Substitutions in an antibody Fv directed against SdhE

The target is the FAD assembly factor SdhE from Alphaproteobacteria: MAEDIEIRRKRLLHRSLYTGMKEVDILLGSFARRHLQTFTEVELDQYETLLESYDDPQIYAWAIGRDPVPPHLDTGVMKLLKAYKLSF

The starting Fv, numbered sequentially along each chain, is: VH: QVQLVQSGAEVKKPGASVKVSCKASGYTFTHYDIHWVRQAPGQGLEWMGYINPYNGDTKYAQNFQDRVTMTRDTSISTAYMELSRLRSDDTAVYYCARPQERSPMDPIGYWGQGTTVTVSS VL: DIVMSQSPSSLSASVGDRVTITCKSSQSLYDSIIDVNYLAWYQQKPGKSPKLLIYWASIRASGVPDRFSGSGSGTDFTLTISSLQPEDFATYYCQQTANGGTFGQGTKLEIK

All structures and effects on binding are predictions drawn from modelled interfaces, not measurements.

The first round puts leucine in place of VH Arg102 in CDR-H3. The arginine forms a salt bridge with target Asp56, hydrogen-bonds to the backbone of Leu51, Glu52 and Tyr54, and lies against Arg15 despite their shared charge. The predicted result is a large loss of binding relative to the starting sequence, which remains the working design. The variant cannot be placed reliably on the target, probably because leucine supplies none of these polar bonds.

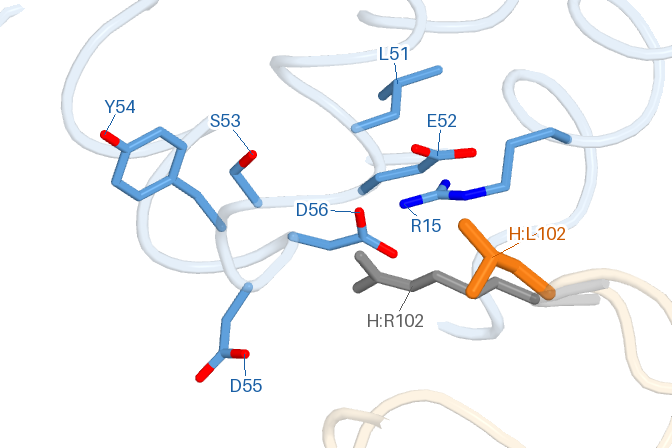
Leucine (orange) in place of VH Arg102 (gray), with target residues including Arg15, Glu52 and Asp56 in blue. The close-ups each come from a single predicted structure, whose polar contacts are dashed; the discussion ignores those that don't recur across predictions.

The next round combines glutamate in place of VH Arg102 with leucine in place of VH His31, a CDR-H1 residue that touches target Tyr54 and hydrogen-bonds to Asp55. Modelled binding trails far behind that of the working design, and no dependable structure emerges. Glutamate would plausibly be repelled by target Glu52 and Asp56, although the effects of the two substitutions cannot be separated.

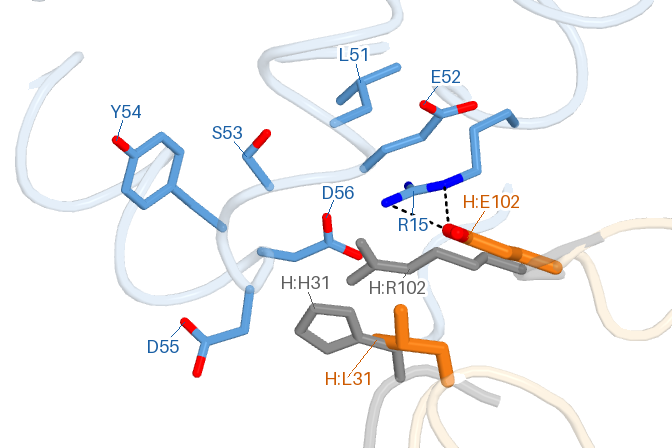
Glutamate in place of VH Arg102 and leucine in place of VH His31, near target Tyr54, Asp55 and Asp56.

In CDR-L1, glutamate is tried in place of VL Ile34, which rests against target Lys10, Leu13, His14, Leu17 and Tyr18. Recognition of the target is predicted to be much poorer. The binding geometry is uncertain, but burying a carboxylate against this partly hydrophobic helix face is likely to be costly.

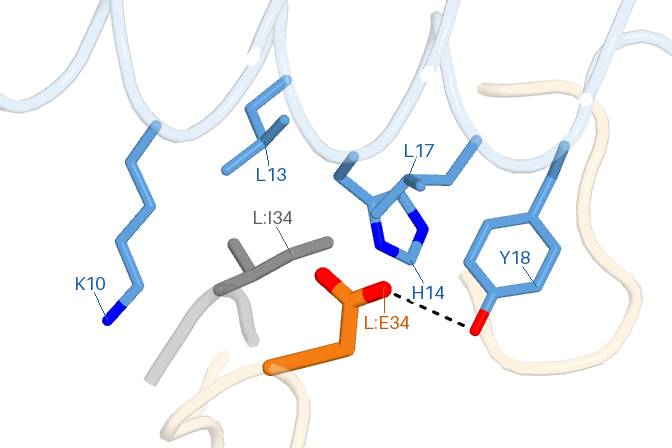
Glutamate in place of VL Ile34, with target Lys10, Leu13, His14, Leu17 and Tyr18.

Leucine in place of VL Ile34 is then paired with glutamate in place of VH Arg102, altering both the residue on that helix face and the partner of target Asp56. Binding is expected to fall sharply relative to the working design, and the model settles on no trustworthy arrangement. Losing the arginine could suffice to explain this, so the round says little about the leucine.

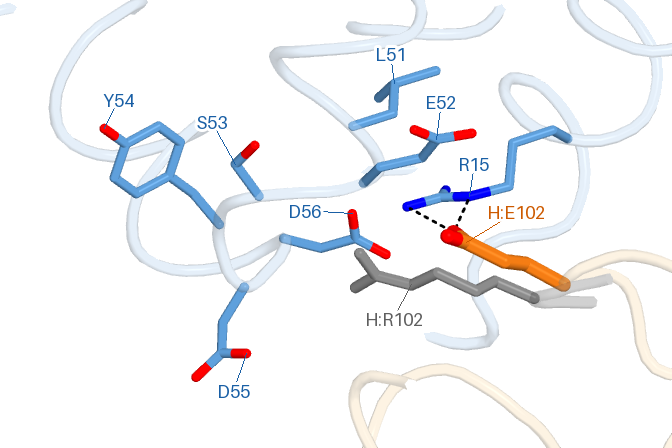
Glutamate in place of VH Arg102, with target Arg15 and Leu51 through Asp56.

The following round places tyrosine at VL Asp35 in CDR-L1, which holds target Lys10 through a salt bridge and a backbone hydrogen bond. In the model, this substitution hinders binding. The backbone bond survives, but the salt bridge goes and VL Ile34 loses contact with target Lys10 and Leu17, suggesting that the charge pair also helps seat the loop.

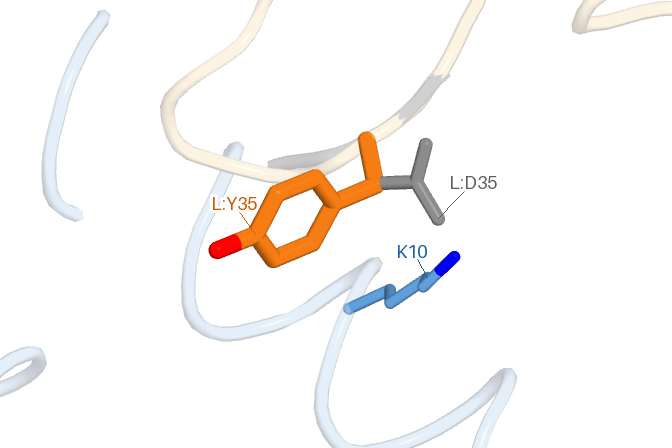
Tyrosine in place of VL Asp35, beside target Lys10.

Arginine is next put in place of VH Tyr54, a CDR-H2 residue lying against target Asp55 and Pro57. Computed binding is essentially unaltered, and the starting sequence is kept. The arginine touches target Met21 instead, while VH His31 loses contact with target Tyr54 and VH Ser103 loses its hydrogen bond to the target Tyr18 backbone. These contacts may be dispensable, or the new one may compensate.

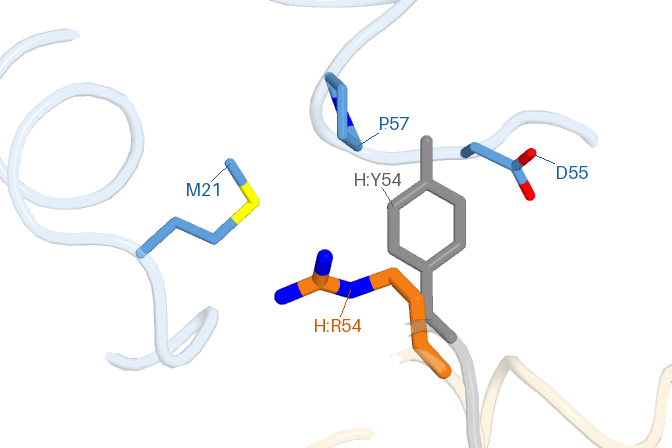
Arginine in place of VH Tyr54, with target Met21, Asp55 and Pro57.

Two substitutions then enter together: glutamate in place of VH Pro104 in CDR-H3, and isoleucine in place of VL Val36 in CDR-L1. The proline only grazes target Tyr18 and Thr19, as the valine does Lys10. The result is a predicted gain in binding, and both join the working design. Contacts remain faint, between VH Glu104 and target Tyr18 and Gly20, and between VL Ile36 and target Lys10 and His14, so they do not explain the gain. Removing proline may let the loop adjust, but neither substitution can be credited alone.

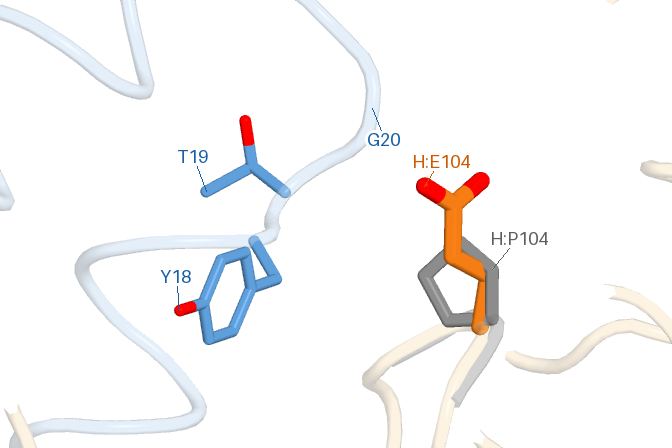
Glutamate in place of VH Pro104, near target Tyr18, Thr19 and Gly20.

Glutamine is tried in place of VH Glu101, which in CDR-H3 leans on target Arg11 but sits near the similarly charged target Glu52. Predicted binding surpasses that of the working design, and the substitution is carried forward. Glutamine keeps the Arg11 contact and adds a hydrogen bond to it. The VH Arg102 backbone also gains a hydrogen bond to target Arg15, and VH Ser103 settles against target His14 and Arg15. A neutral amide of similar size probably relieves the repulsion while preserving the fit.

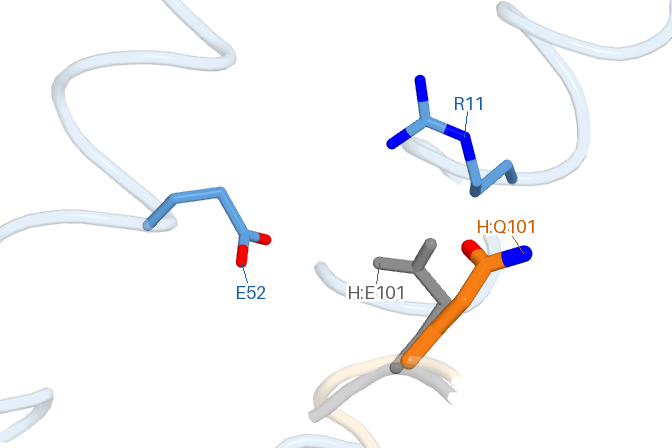
Glutamine in place of VH Glu101, with target Arg11 and Glu52.

The neighbouring VH Gln100, which has no persistent contact with the target, is replaced by tyrosine. Modelled recognition is better, and this variant becomes the working design. Tyrosine has no persistent contact either. VH Arg102 regains a hydrogen bond to the target Glu52 backbone, while the two hydrogen bonds acquired in the previous round disappear. This exchange does not clearly account for the improvement, which may reflect an effect on the shape of CDR-H3.

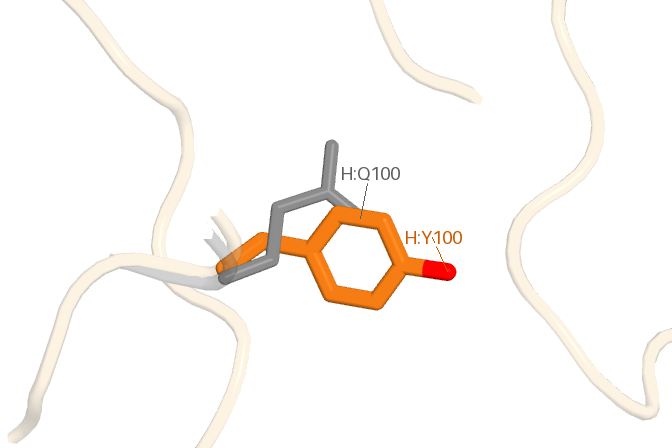
Tyrosine in place of VH Gln100, with no target residue near enough to draw.

Leucine is then put in place of VH Tyr54, over target Asp55 and Pro57. Binding is expected to stay level with the working design, which retains tyrosine. Leucine touches only Pro57, implying that neither the aromatic ring nor its contact with Asp55 contributes much.

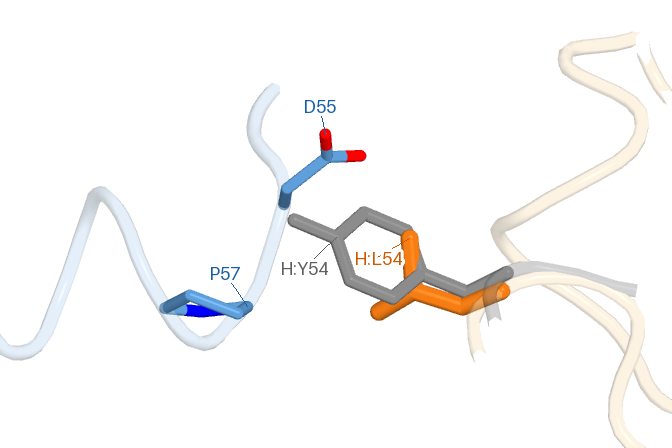
Leucine in place of VH Tyr54, with target Asp55 and Pro57.

In CDR-H1, phenylalanine takes the place of VH Asp33, a residue without lasting target contact. The substitution is predicted to hinder binding severely. Phenylalanine makes no lasting contact itself. VH Met105 gains one with target His14, but VH Tyr54 leaves target Asp55, and VH Arg102 loses both its packing and its hydrogen bond with target Glu52. The bulky ring may displace the adjacent loops.

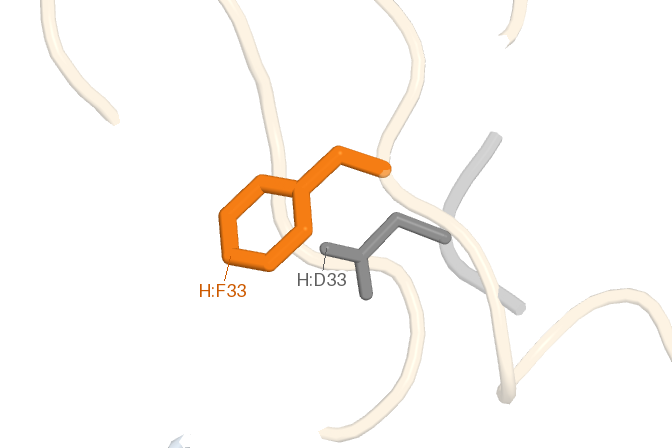
Phenylalanine in place of VH Asp33, with no target residue near enough to draw.

The next round puts tyrosine in place of VL Trp56, the CDR-L2 residue spanning target Lys10, Arg11 and His14. Computed binding is far weaker. Tyrosine touches only His14, to which it hydrogen-bonds. That histidine also gains bonds from VH Asp106 and the VH Glu104 backbone, and VL Ile36 meets target Lys10, but VH Arg102 loses its hold on target Glu52. The added interactions apparently cannot replace the broad surface of the indole.

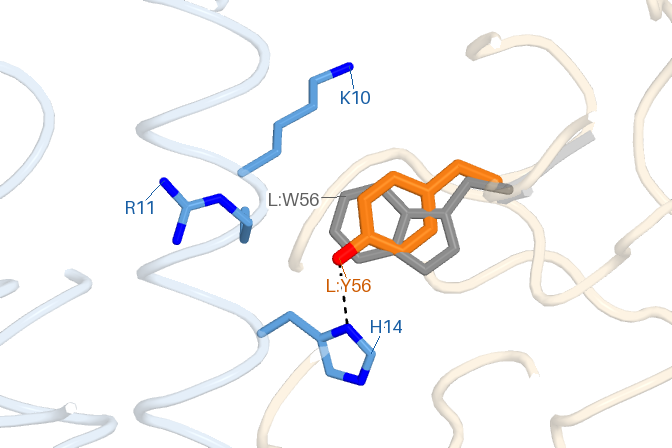
Tyrosine in place of VL Trp56, with target Lys10, Arg11 and His14.

Tryptophan is tried in place of VH Tyr54, again at the contact with target Asp55 and Pro57. The predicted result for binding is parity with the working design, which is unchanged. Tryptophan touches the same two residues, so the site seems to accommodate a larger ring without rewarding it.

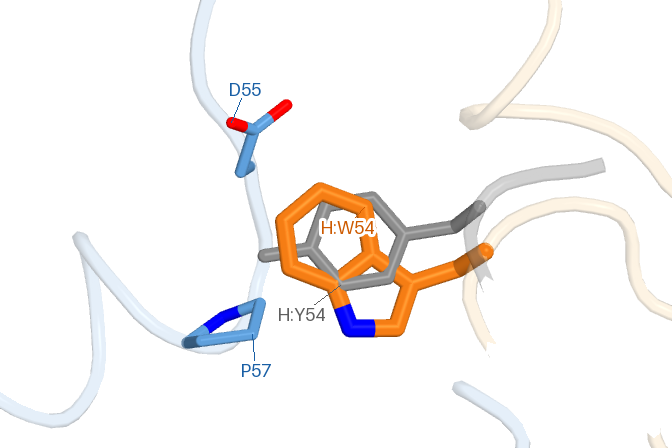
Tryptophan in place of VH Tyr54, with target Asp55 and Pro57.

Leucine in place of that same VH Tyr54 is then combined with arginine in place of VH Met105, which in CDR-H3 lies on target Tyr18. Modelled binding resembles that of the working design, and neither substitution is adopted. Leucine here reaches both target Asp55 and Pro57, arginine keeps the Tyr18 contact, and the VH Arg102 backbone hydrogen-bonds to target Arg15. The aliphatic stem of arginine may stand in for methionine.

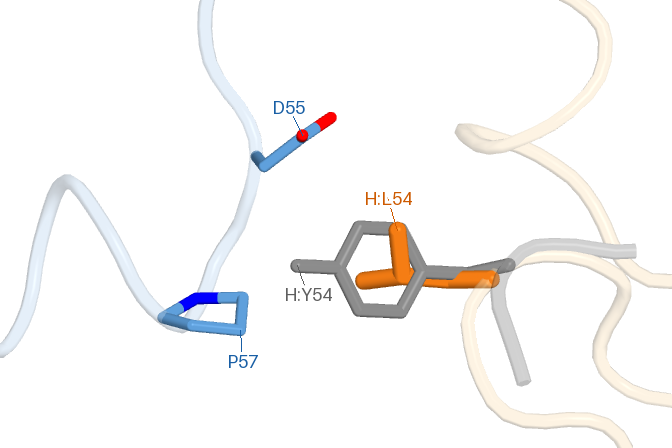
Leucine in place of VH Tyr54, beside target Asp55 and Pro57.

Histidine is put in place of VH Arg102, which at this stage touches target Arg15 and Glu52, pairs with Asp56 and bonds to the backbone of Leu51, Glu52 and Tyr54. Recognition is predicted to be far poorer. Histidine touches and hydrogen-bonds to Arg15 and Glu52 but lacks the salt bridge and the backbone network. Elsewhere, VH His31 gains a bond to the target Glu52 backbone and VH Glu104 leaves target Gly20. Shorter and mostly neutral, histidine probably cannot match the reach, charge and multiple donors of arginine.

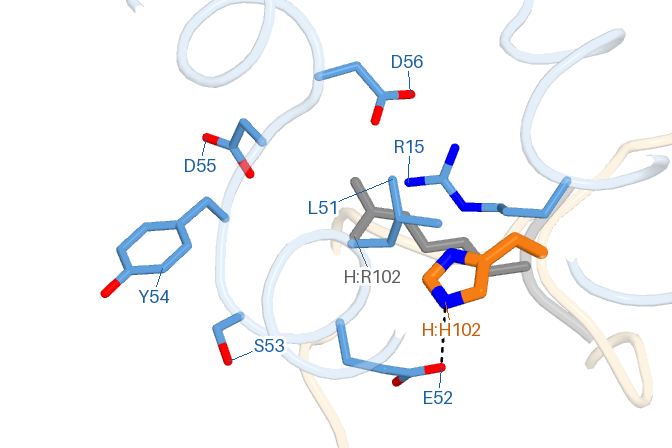
Histidine in place of VH Arg102, with target Arg15 and Leu51 through Asp56.

Threonine is next tried in place of VH Ser103, which hydrogen-bonds to target His14 and fits against His14 and Arg15. Binding is expected to decrease greatly relative to the working design. Threonine makes the same contacts, so these offer no explanation. Its extra methyl group may crowd the site or strain CDR-H3.

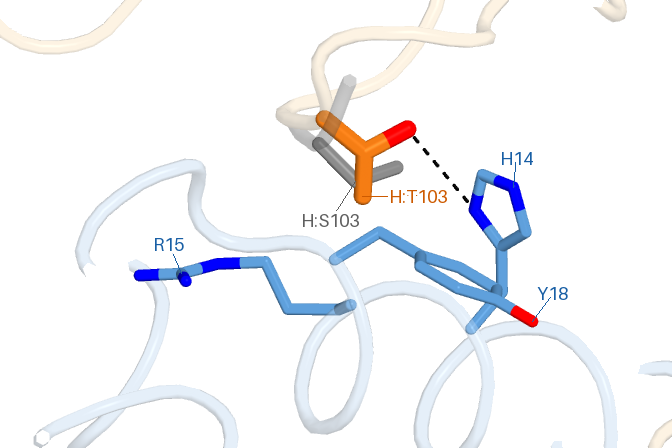
Threonine in place of VH Ser103, with target His14, Arg15 and Tyr18.

Tryptophan is put in place of VL Ile34, against target Lys10, Leu13, His14, Leu17 and Tyr18. The substitution strongly hinders predicted binding and leaves no reliable model of the complex. Together with the glutamate result, this suggests that the site requires both hydrophobicity and modest size.

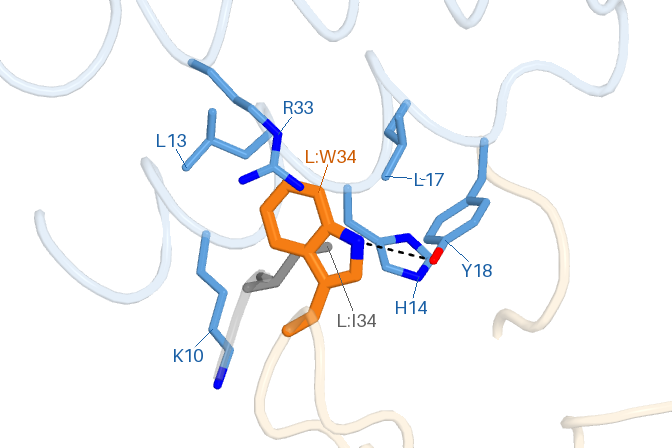
Tryptophan in place of VL Ile34, with target Lys10, Leu13, His14, Leu17, Tyr18 and Arg33.

The best design overall carries VH Tyr100, Gln101 and Glu104 together with VL Ile36. Its interface is modelled with confidence, and it is predicted to bind far better than the starting Fv.

Its sequence is: VH: QVQLVQSGAEVKKPGASVKVSCKASGYTFTHYDIHWVRQAPGQGLEWMGYINPYNGDTKYAQNFQDRVTMTRDTSISTAYMELSRLRSDDTAVYYCARPYQRSEMDPIGYWGQGTTVTVSS VL: DIVMSQSPSSLSASVGDRVTITCKSSQSLYDSIIDINYLAWYQQKPGKSPKLLIYWASIRASGVPDRFSGSGSGTDFTLTISSLQPEDFATYYCQQTANGGTFGQGTKLEIK

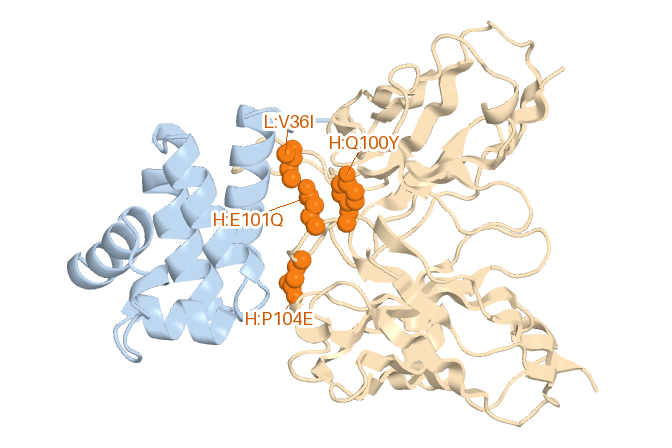
The final complex, with the target in pale blue, the Fv in pale orange and the substituted side chains as orange spheres.

The predictions favor a binder that holds two regions of SdhE. At the first, VH position 102 needs arginine to pair with target Asp56 and bond to the backbone of Leu51, Glu52 and Tyr54. The second runs from target Lys10 to Tyr18 and favors a compact hydrophobic isoleucine at VL 34, an acidic partner for Lys10 at VL 35, and a broad tryptophan ring at VL 56. Between them, neutral glutamine suits VH 101 and small serine suits VH 103. Tyrosine at VH 100 appears to help indirectly. VH Glu104, whose backbone bonds to that of target Tyr18 in the final model, is supported only in combination with VL Ile36.

VH 54 tolerates varied side chains, and VH 105 accepts arginine in the one pairing tried. The predictions argue against replacing VH Arg102, placing negative charge near target Glu52, introducing an acid or a large ring at VL 34, shrinking the ring at VL 56, or adding bulk at VH 33 or VH 103.